# Fitting a Minibinder to a DUF503 Domain-Containing Protein

The surface this binder covers belongs to a bacterial DUF503 domain-containing protein. Its strands offer hydrophobic side chains and exposed backbone, while a neighbouring helix and loops supply acidic residues.

The target sequence: MVIGVCRFELVLEDNCSLKGKRSVIRPLVAHVRQRFNVAIAEVDDHDDWERAVLGFAVVSTDAAQTSRMVQSVIDFIDKDADAALGFYEVEHIHAF

The starting binder, 64 residues long: REYDLAGFTPAQAESFRYLADRYEEALREDGDERRARRYLSALERLARMAGFENPKAVVEQLLS

Predicted complex (target, then binder):
Amino acid sequence: MVIGVCRFELVLEDNCSLKGKRSVIRPLVAHVRQRFNVAIAEVDDHDDWERAVLGFAVVSTDAAQTSRMVQSVIDFIDKDADAALGFYEVEHIHAF
Amino acid sequence: REYDLAGFTPAQAESFRYLADRYEEALREDGDERRARRYLSALERLARMAGFENPKAVVEQLLS
């Protein structure tokens, strides 16, 4: 069993408030959950209105399939978010 | 395509390559200046995270 974990940053270039940040993040999270079988949430820097730090996790059978699933989610986020996808990093956790 | 990413960590370099490809696609292929500006801002932030004193100049040089 392989768990794919991704931590990623969204840059909210022209955002001026935490309310504005949530109006960007909430629809994105909902859209990801609708399209992919993943756990996703904002995981850090909740008080930063210029950027958001989110994480998602996928469960898969092997590292290659996990990498493809993670990349598909990242590509969707990049196209769907009303923000720029910034720094991201991926980890594979091998279990069982 | 190939960038001199000395000074970036491996994860930062991977992110730079992804963002730079998206920047070129948005600007040159799609003509989407708003998305291109967003990718450029993300690249500048990445250069700042890497410790460069003038992130905008570094990104401009790397993308030229």
């Amino acid at each position: 069993m392989v768990i794919g974990v991704c931590r990623f940053e969204l840059v909210l270039e022209d955002n001026c408030s935490l309310k504005g940040k949530r109006s960007v993040i909430r629809p994105l999270v909902a859209h990801v959950r609708q399209r992919f079988n993943v756990a996703i949430a904002e995981v850090d820097d909740h008080d930063d209105w210029e950027r958001a730090v989110l994480g998602f996790a996928v469960v898969s059978t092997d590292a290659a399939q996990t990498s493809r699933m993670v990349q598909s989610v990242i590509d969707f986020i990049d196209k769907d978010a009303d923000a720029a996808l910034g720094f991201y990093e991926v980890e594979h956790i091998h279990a069982f | 395509r190939e960038y001199d990413l000395a000074g970036f960590t491996p994860a930062q370099a991977e992110s730079f390559r992804y963002l730079a490809d998206r920047y070129e696609e948005a600007l040159r292929e799609d003509g989407d200046e708003r998305r291109a500006r967003r990718y450029l801002s993300a690249l500048e932030r990445l250069a700042r995270m890497a410790g460069f004193e003038n992130p905008k100049a570094v990104v401009e040089q790397l993308l030229s």

The binder's first helix lies across target D78 and the strand from L85 to Y88. Its second reaches toward target E9, E13 and D82. All structures and binding changes here come from computation, and none is measured. Each round makes replacements in the current lead, the best design so far.

## Round 1: R22W/L46R

Binder R22, in the first helix, forms salt bridges with target D75 and D78. L46, in the second, rests against target F87. What verdict describes the predicted effect of R22W/L46R on binding?

Decline. The model cannot place this variant reliably, and the starting design stays. Removing a charge partner for the aspartates could hurt, as could putting a charge in a hydrophobic contact.

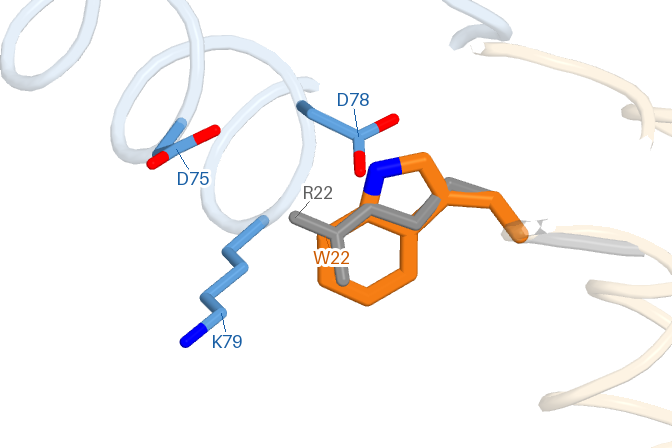
R22W overlaid on the earlier pose near target D75, D78 and K79, with the old side chain gray, the new one orange and target residues blue. Only one of the repeated predictions is pictured each time, with dashes for its possible hydrogen bonds; some don't hold up in repeat predictions, and the text doesn't count them.

## Round 2: Y39R/R45V

On the binder's second helix, Y39 hydrogen-bonds to target D78, while R45 pairs with target E9, close to the target's like-charged R51. Is Y39R/R45V likely to reinforce the interaction?

No, it is likely left as is, and the current lead stays. The binder shifts, with R39 pairing with target D78 and V45 touching target V11, E13 and E50. Gains and losses may cancel.

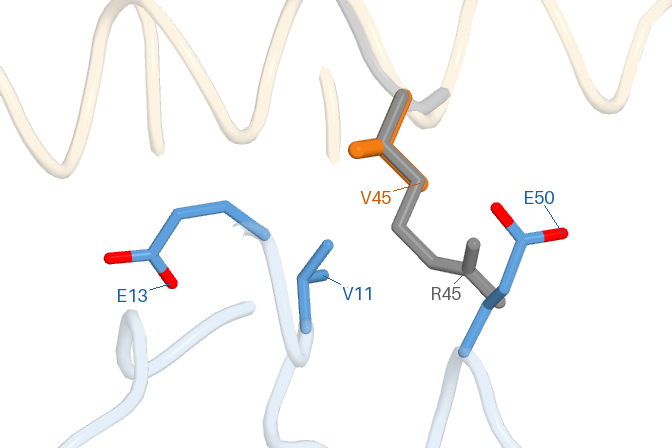
R45V in the new pose, with target V11, E13 and E50.

## Round 3: E14R/Y18R

In the first helix, E14 grazes target Y88. Binder Y18 lies against target I74, L85 and Y88 and hydrogen-bonds to D75 and D78. What would you anticipate from E14R/Y18R?

A large predicted improvement, making this the current lead. R18 forms a salt bridge with target D78 and hydrogen-bonds to the backbone of L85 and G86, still touching L85 and Y88. Arginine's long reach and charged, hydrogen-donating tip seem well suited here. R14 makes no lasting contact, though its charge may also help near an acidic surface.

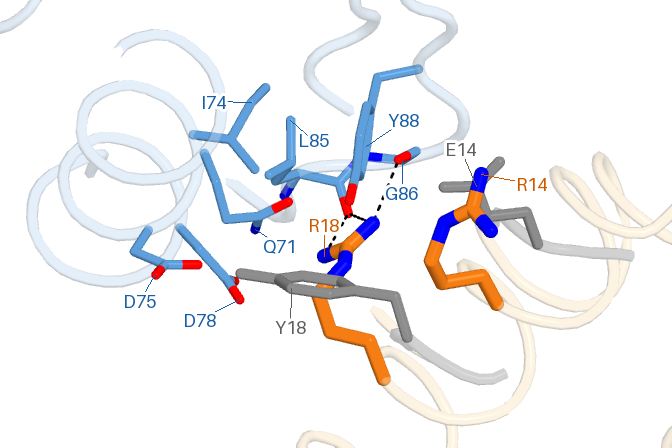
Y18R and E14R, with target residues including D78, L85, G86 and Y88.

## Round 4: L46I/V58T

Binder L46 touches target F87, whereas V58, in the third helix, has no regular partner on the target. Should L46I/V58T count as a gain-of-binding variant?

Yes, it is predicted to gain binding, and both replacements carry forward. Yet I46 only brushes F87 and T58 finds no stable contact, so the contacts do not explain the gain.

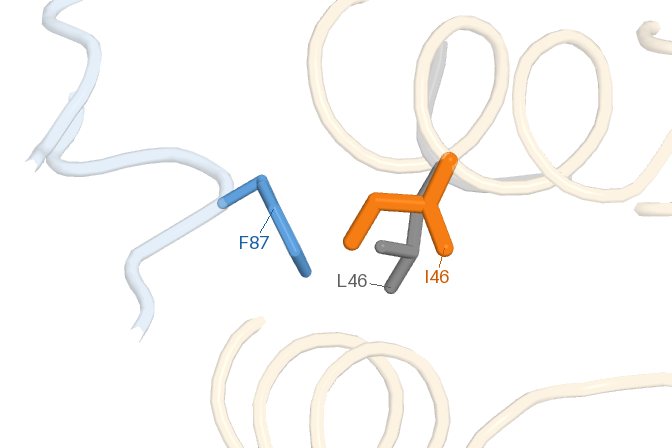
L46I beside target F87.

## Round 5: R37K/R45H

In the second helix, R37 forms a salt bridge with target E13, and R45 with target E9. Can you tell whether R37K/R45H damages the interface?

Binding likely holds, and the current lead is unchanged. K37 rests against E13, H45 hydrogen-bonds to E9, and binder S41 gains a hydrogen bond to E13. These contacts, with less repulsion from target R51, may offset the lost salt bridges.

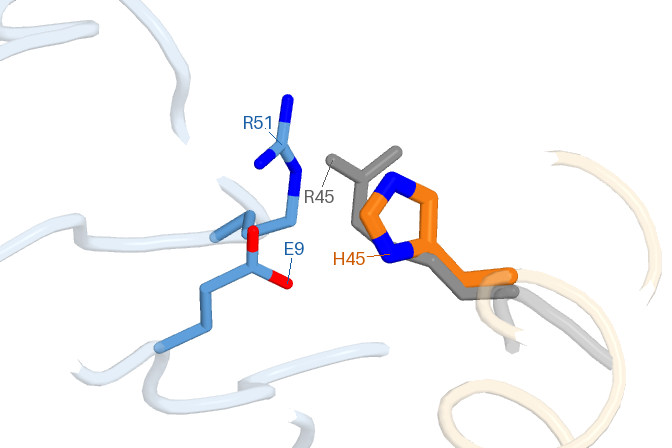
R45H with target E9 and R51.

## Round 6: R34H/A42Y

Along the same helix, R34 pairs with target D14, and A42 just reaches target V11 and G86. What consequence does R34H/A42Y have for binding?

Predicted binding becomes far weaker, with no dependable placement, and the pair is dropped. Tyrosine may be too large for alanine's space, and mostly neutral histidine is a poorer partner for D14.

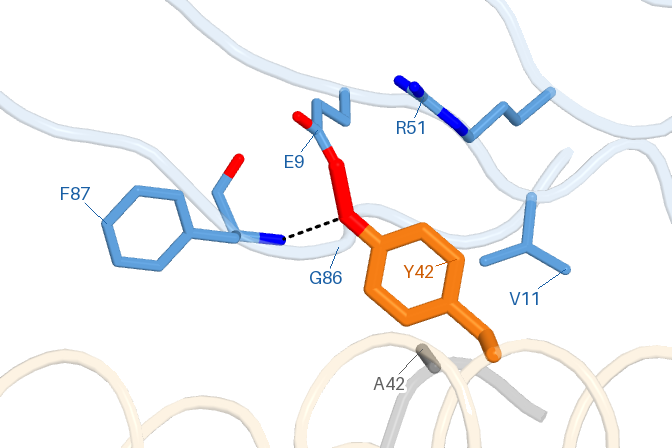
A42Y among target E9, V11, R51, G86 and F87.

## Round 7: R22N/L40R

Binder R22 now pairs with target D78, while L40, in the second helix, makes no consistent target contact. What change would you predict from R22N/L40R?

None, so the current lead stays. N22 hydrogen-bonds to D78, and R40 finds no regular partner. Target E13 trades its salt bridge with binder R37 for a hydrogen bond with S41. Position 22 apparently manages with a neutral polar side chain.

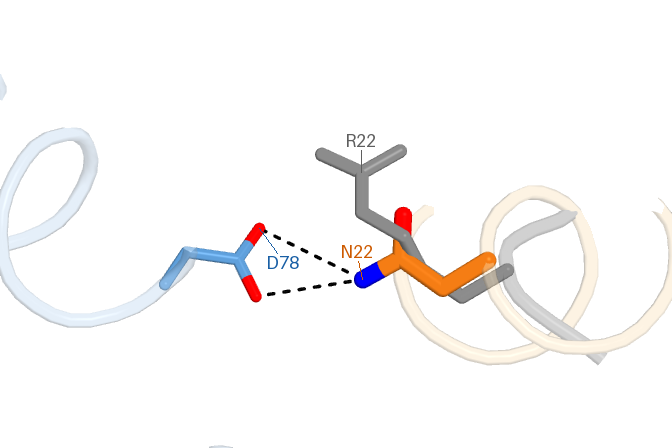
R22N beside target D78.

## Round 8: R18Y/L19E

Binder R18 links target D78 to the backbone of L85 and G86, and its neighbour L19 covers target G86. Is R18Y/L19E likely to strengthen the interaction?

No, it is likely undermined severely. No trustworthy complex emerges, and the pair is discarded. Restoring tyrosine gives up the salt bridge, but the starting design docks with tyrosine there, so an acid facing the target's backbone probably adds harm.

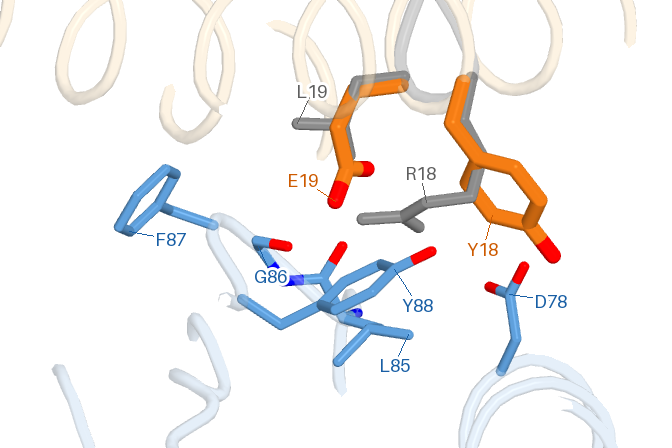
R18Y and L19E overlaid on the earlier pose, with target D78 and L85 through Y88.

## Round 9: S15L/Y39V

S15, in the first helix, sits against target F87, and binder Y39 now leans on target A84. If you tried S15L/Y39V, what would you expect?

A steep predicted decline, so neither is kept. The binder's position becomes uncertain. Leucine may crowd the strand, while valine may fall short of A84 and is less comfortable in a helix.

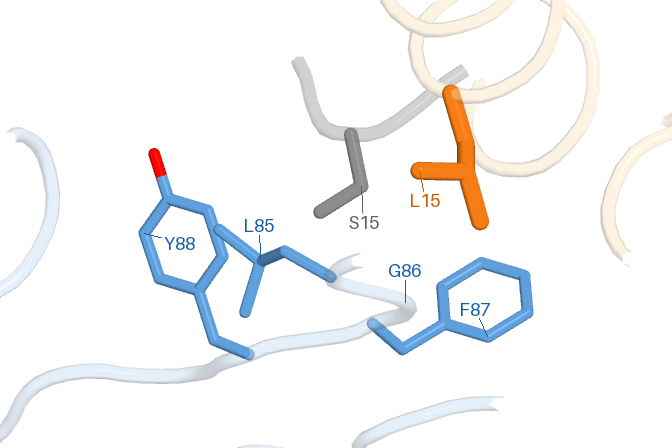
S15L beside target L85, G86, F87 and Y88.

## Round 10: R14E/R18D

Binder R14 lightly touches target Y88, while R18 holds target D78 and the nearby strand backbone. Should R14E/R18D be considered a gain for binding?

No, it is predicted to lose heavily and is set aside without a reliable docked structure. Aspartate at 18 probably repels D78, and its side chain cannot donate arginine's hydrogen bonds. The acid at 14 may add repulsion.

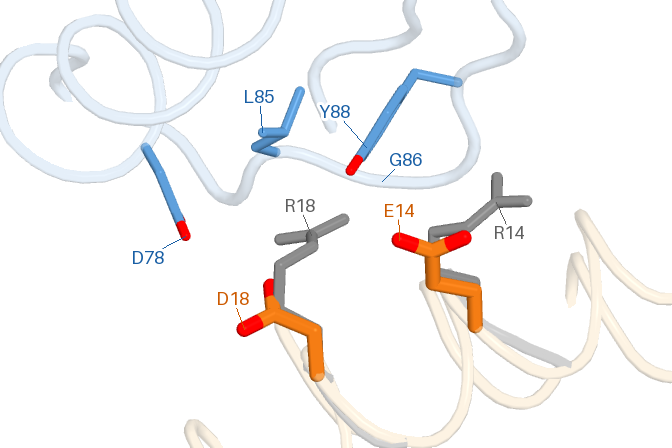
R18D and R14E overlaid on the earlier pose, with target D78, L85, G86 and Y88.

## Round 11: R37Q/A42S

Binder R37 pairs with target E13, and A42 skims target V11 and G86. Would you say R37Q/A42S damages the interface?

Yes, binding likely suffers greatly, and the current lead stands. Q37 lets go of E13, S42 only grazes V11, and binder R38 loses its salt bridge to target D14. Rounds 5 and 7 tolerate losing the E13 salt bridge, which casts suspicion on a polar group at 42, although neither replacement is tested alone.

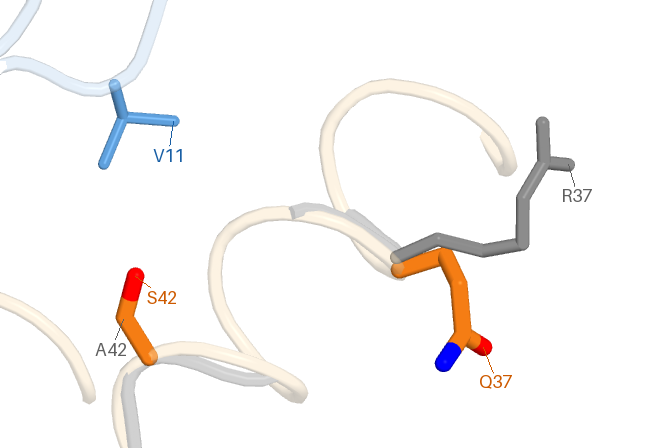
A42S and R37Q in the new pose, with target V11.

## Round 12: S15Q/R34K

Binder S15 touches target F87, and R34 forms a salt bridge with target D14. What does S15Q/R34K do to binding?

Modelled binding becomes weaker, and the pair is left behind. K34 keeps the salt bridge, and Q15 touches target F87 and Y88, hydrogen-bonding to the latter's backbone. However, binder A11 leaves F87 and L19 leaves target G86. A longer side chain at 15 may gain its contacts at its neighbours' expense.

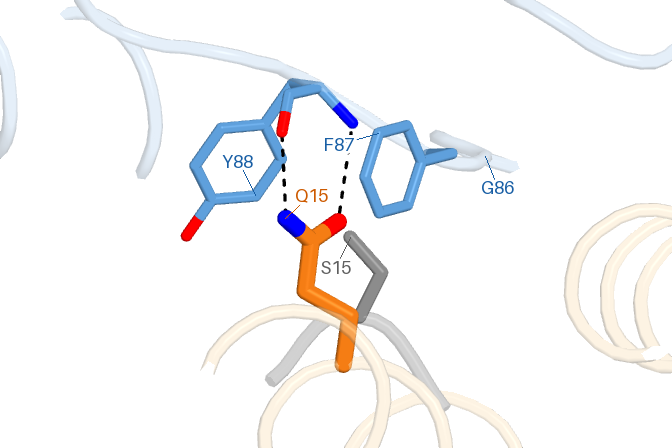
S15Q with target G86, F87 and Y88.

## Round 13: R38G/M49I

In the second helix, R38 bridges target D14 and D82 and touches A83, while binder M49 lies against target F87. Which verdict sums up the predicted effect of R38G/M49I?

Decline, and a large one. The model settles on no clear arrangement, and the variant is dropped. Glycine removes the bridging side chain and may loosen the helix, while isoleucine may lack methionine's reach.

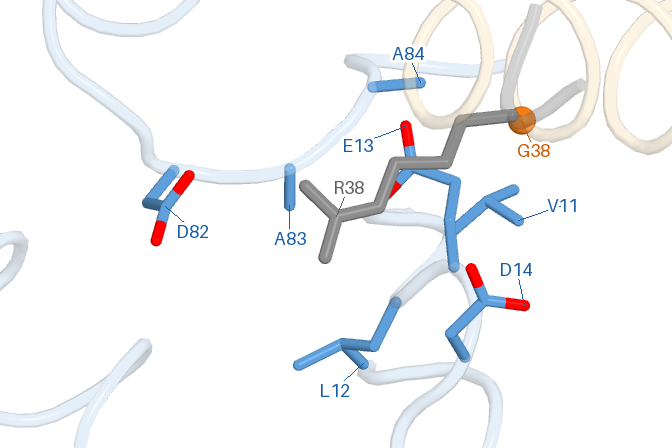
R38G with target V11 through D14 and D82 through A84.

## Round 14: R18L/Y39I

Binder R18 engages target D78, L85, G86 and Y88, and Y39 meets target A84. Is R18L/Y39I likely to reinforce the interaction?

No, it is likely much weakened, with no convincing binding mode, and the current lead remains. Leucine offers neither arginine's charge nor its side-chain hydrogen bonds. Isoleucine at 39, like valine earlier, branches near the backbone and may fit poorly.

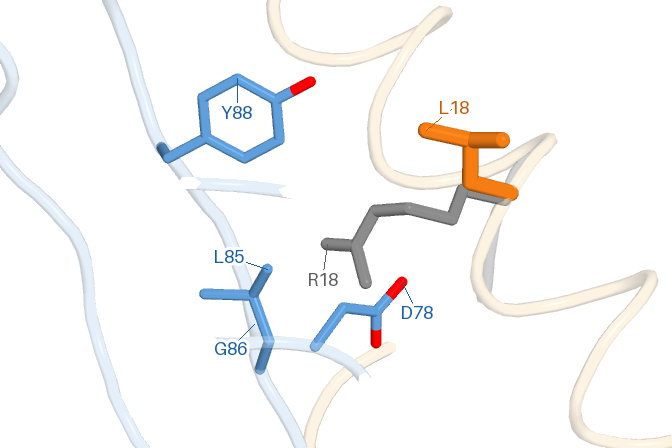
R18L overlaid on the earlier pose, with target D78, L85, G86 and Y88.

## Round 15: R22H/S41V

Binder R22 pairs with target D78, and S41, in the second helix, touches target E13. What outcome would you anticipate from R22H/S41V?

A predicted improvement, and this becomes the current lead. H22 lies against D78 and hydrogen-bonds to it. V41 reaches target V11 as well as E13, and binder R38 gains a hydrogen bond to the backbone of target L12. Added hydrophobic contact at V11 is a plausible cause, though histidine may share the credit.

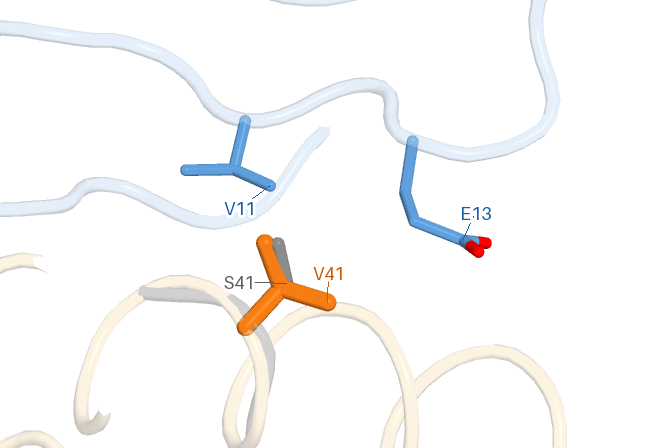
S41V with target V11 and E13.

## Round 16: R38L/A42M

Binder R38 now ties together target L12, D14 and D82, while A42 sits just within reach of target V11 and G86. Is R38L/A42M a gain-of-binding variant?

No, it is predicted to lose binding and is not kept. Both new side chains touch target V11 and A84, and L38 also meets E13, but binder Y39 loses A84. The hydrophobic contacts apparently cannot repay the loss of arginine's salt bridges and backbone hydrogen bonds.

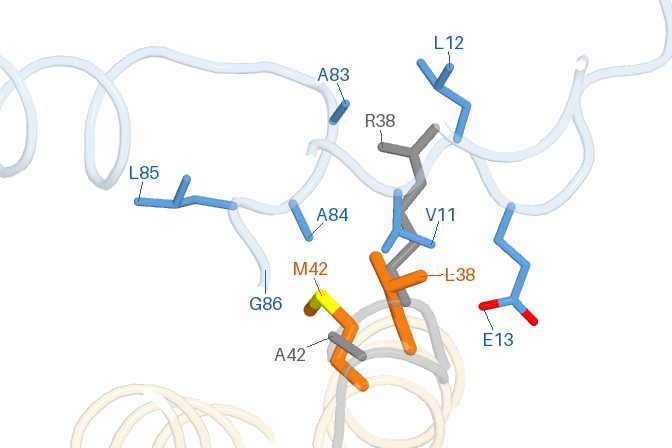
R38L and A42M, with target V11 through E13 and A83 through G86.

## Round 17: L19M/I46W

Binder L19 covers target G86, and I46 now rests on target F87. Can you say whether L19M/I46W harms the interface?

Yes, binding likely suffers badly, and the current lead stays. M19 keeps the G86 contact, but W46 scarcely meets F87, and binder A11 and Q12 lose that ring. Tryptophan's bulk may disturb how the helices close around it.

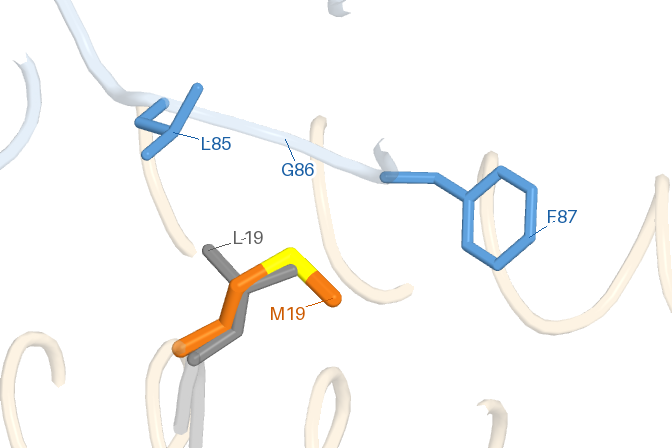
L19M beside target L85, G86 and F87.

## The resulting design

The best design overall comes from round 15 and carries E14R/Y18R/R22H/S41V/L46I/V58T. It is predicted to bind far better than the start, and its interface is modelled with confidence.

Its sequence: REYDLAGFTPAQARSFRRLADHYEEALREDGDERRARRYLVALERIARMAGFENPKATVEQLLS

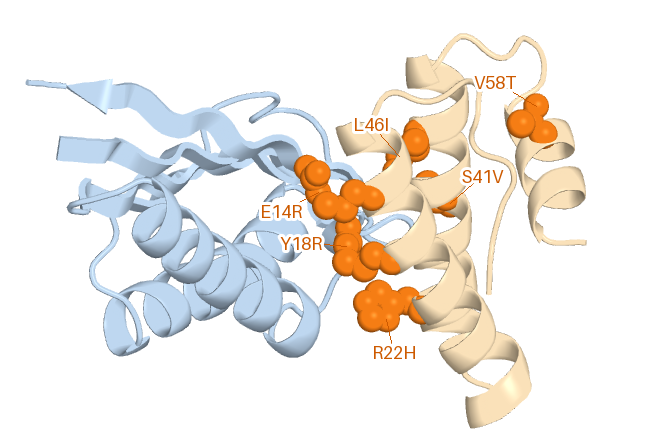
The final complex, with the target pale blue, the binder pale orange and side chains that differ from the start as orange spheres.

## What does this target want from a binder?

The predictions favor arginines that engage both acids and backbone: binder R18 at target D78, L85 and G86, and binder R38 at target D14, D82 and L12. Binder R34 and R37 add positive charge along the acidic loops. Position 22 accepts arginine, asparagine or histidine as a partner for target D78, and position 45 also appears tolerant.

They also favor closely fitted, modest side chains over the strands. Binder A11, Q12, S15, I46 and M49 surround target F87, while L19 covers target G86 and V41 meets target V11. Nearby, binder Y39 rests on target A84, and alanine fares best at 42.

Because the replacements come in pairs, individual blame remains an inference. Still, the predictions argue against giving up arginine at 18 or 38, placing acids at 18 or 19, enlarging 15 or 42, using valine or isoleucine at 39, and putting a charge or a large ring at 46.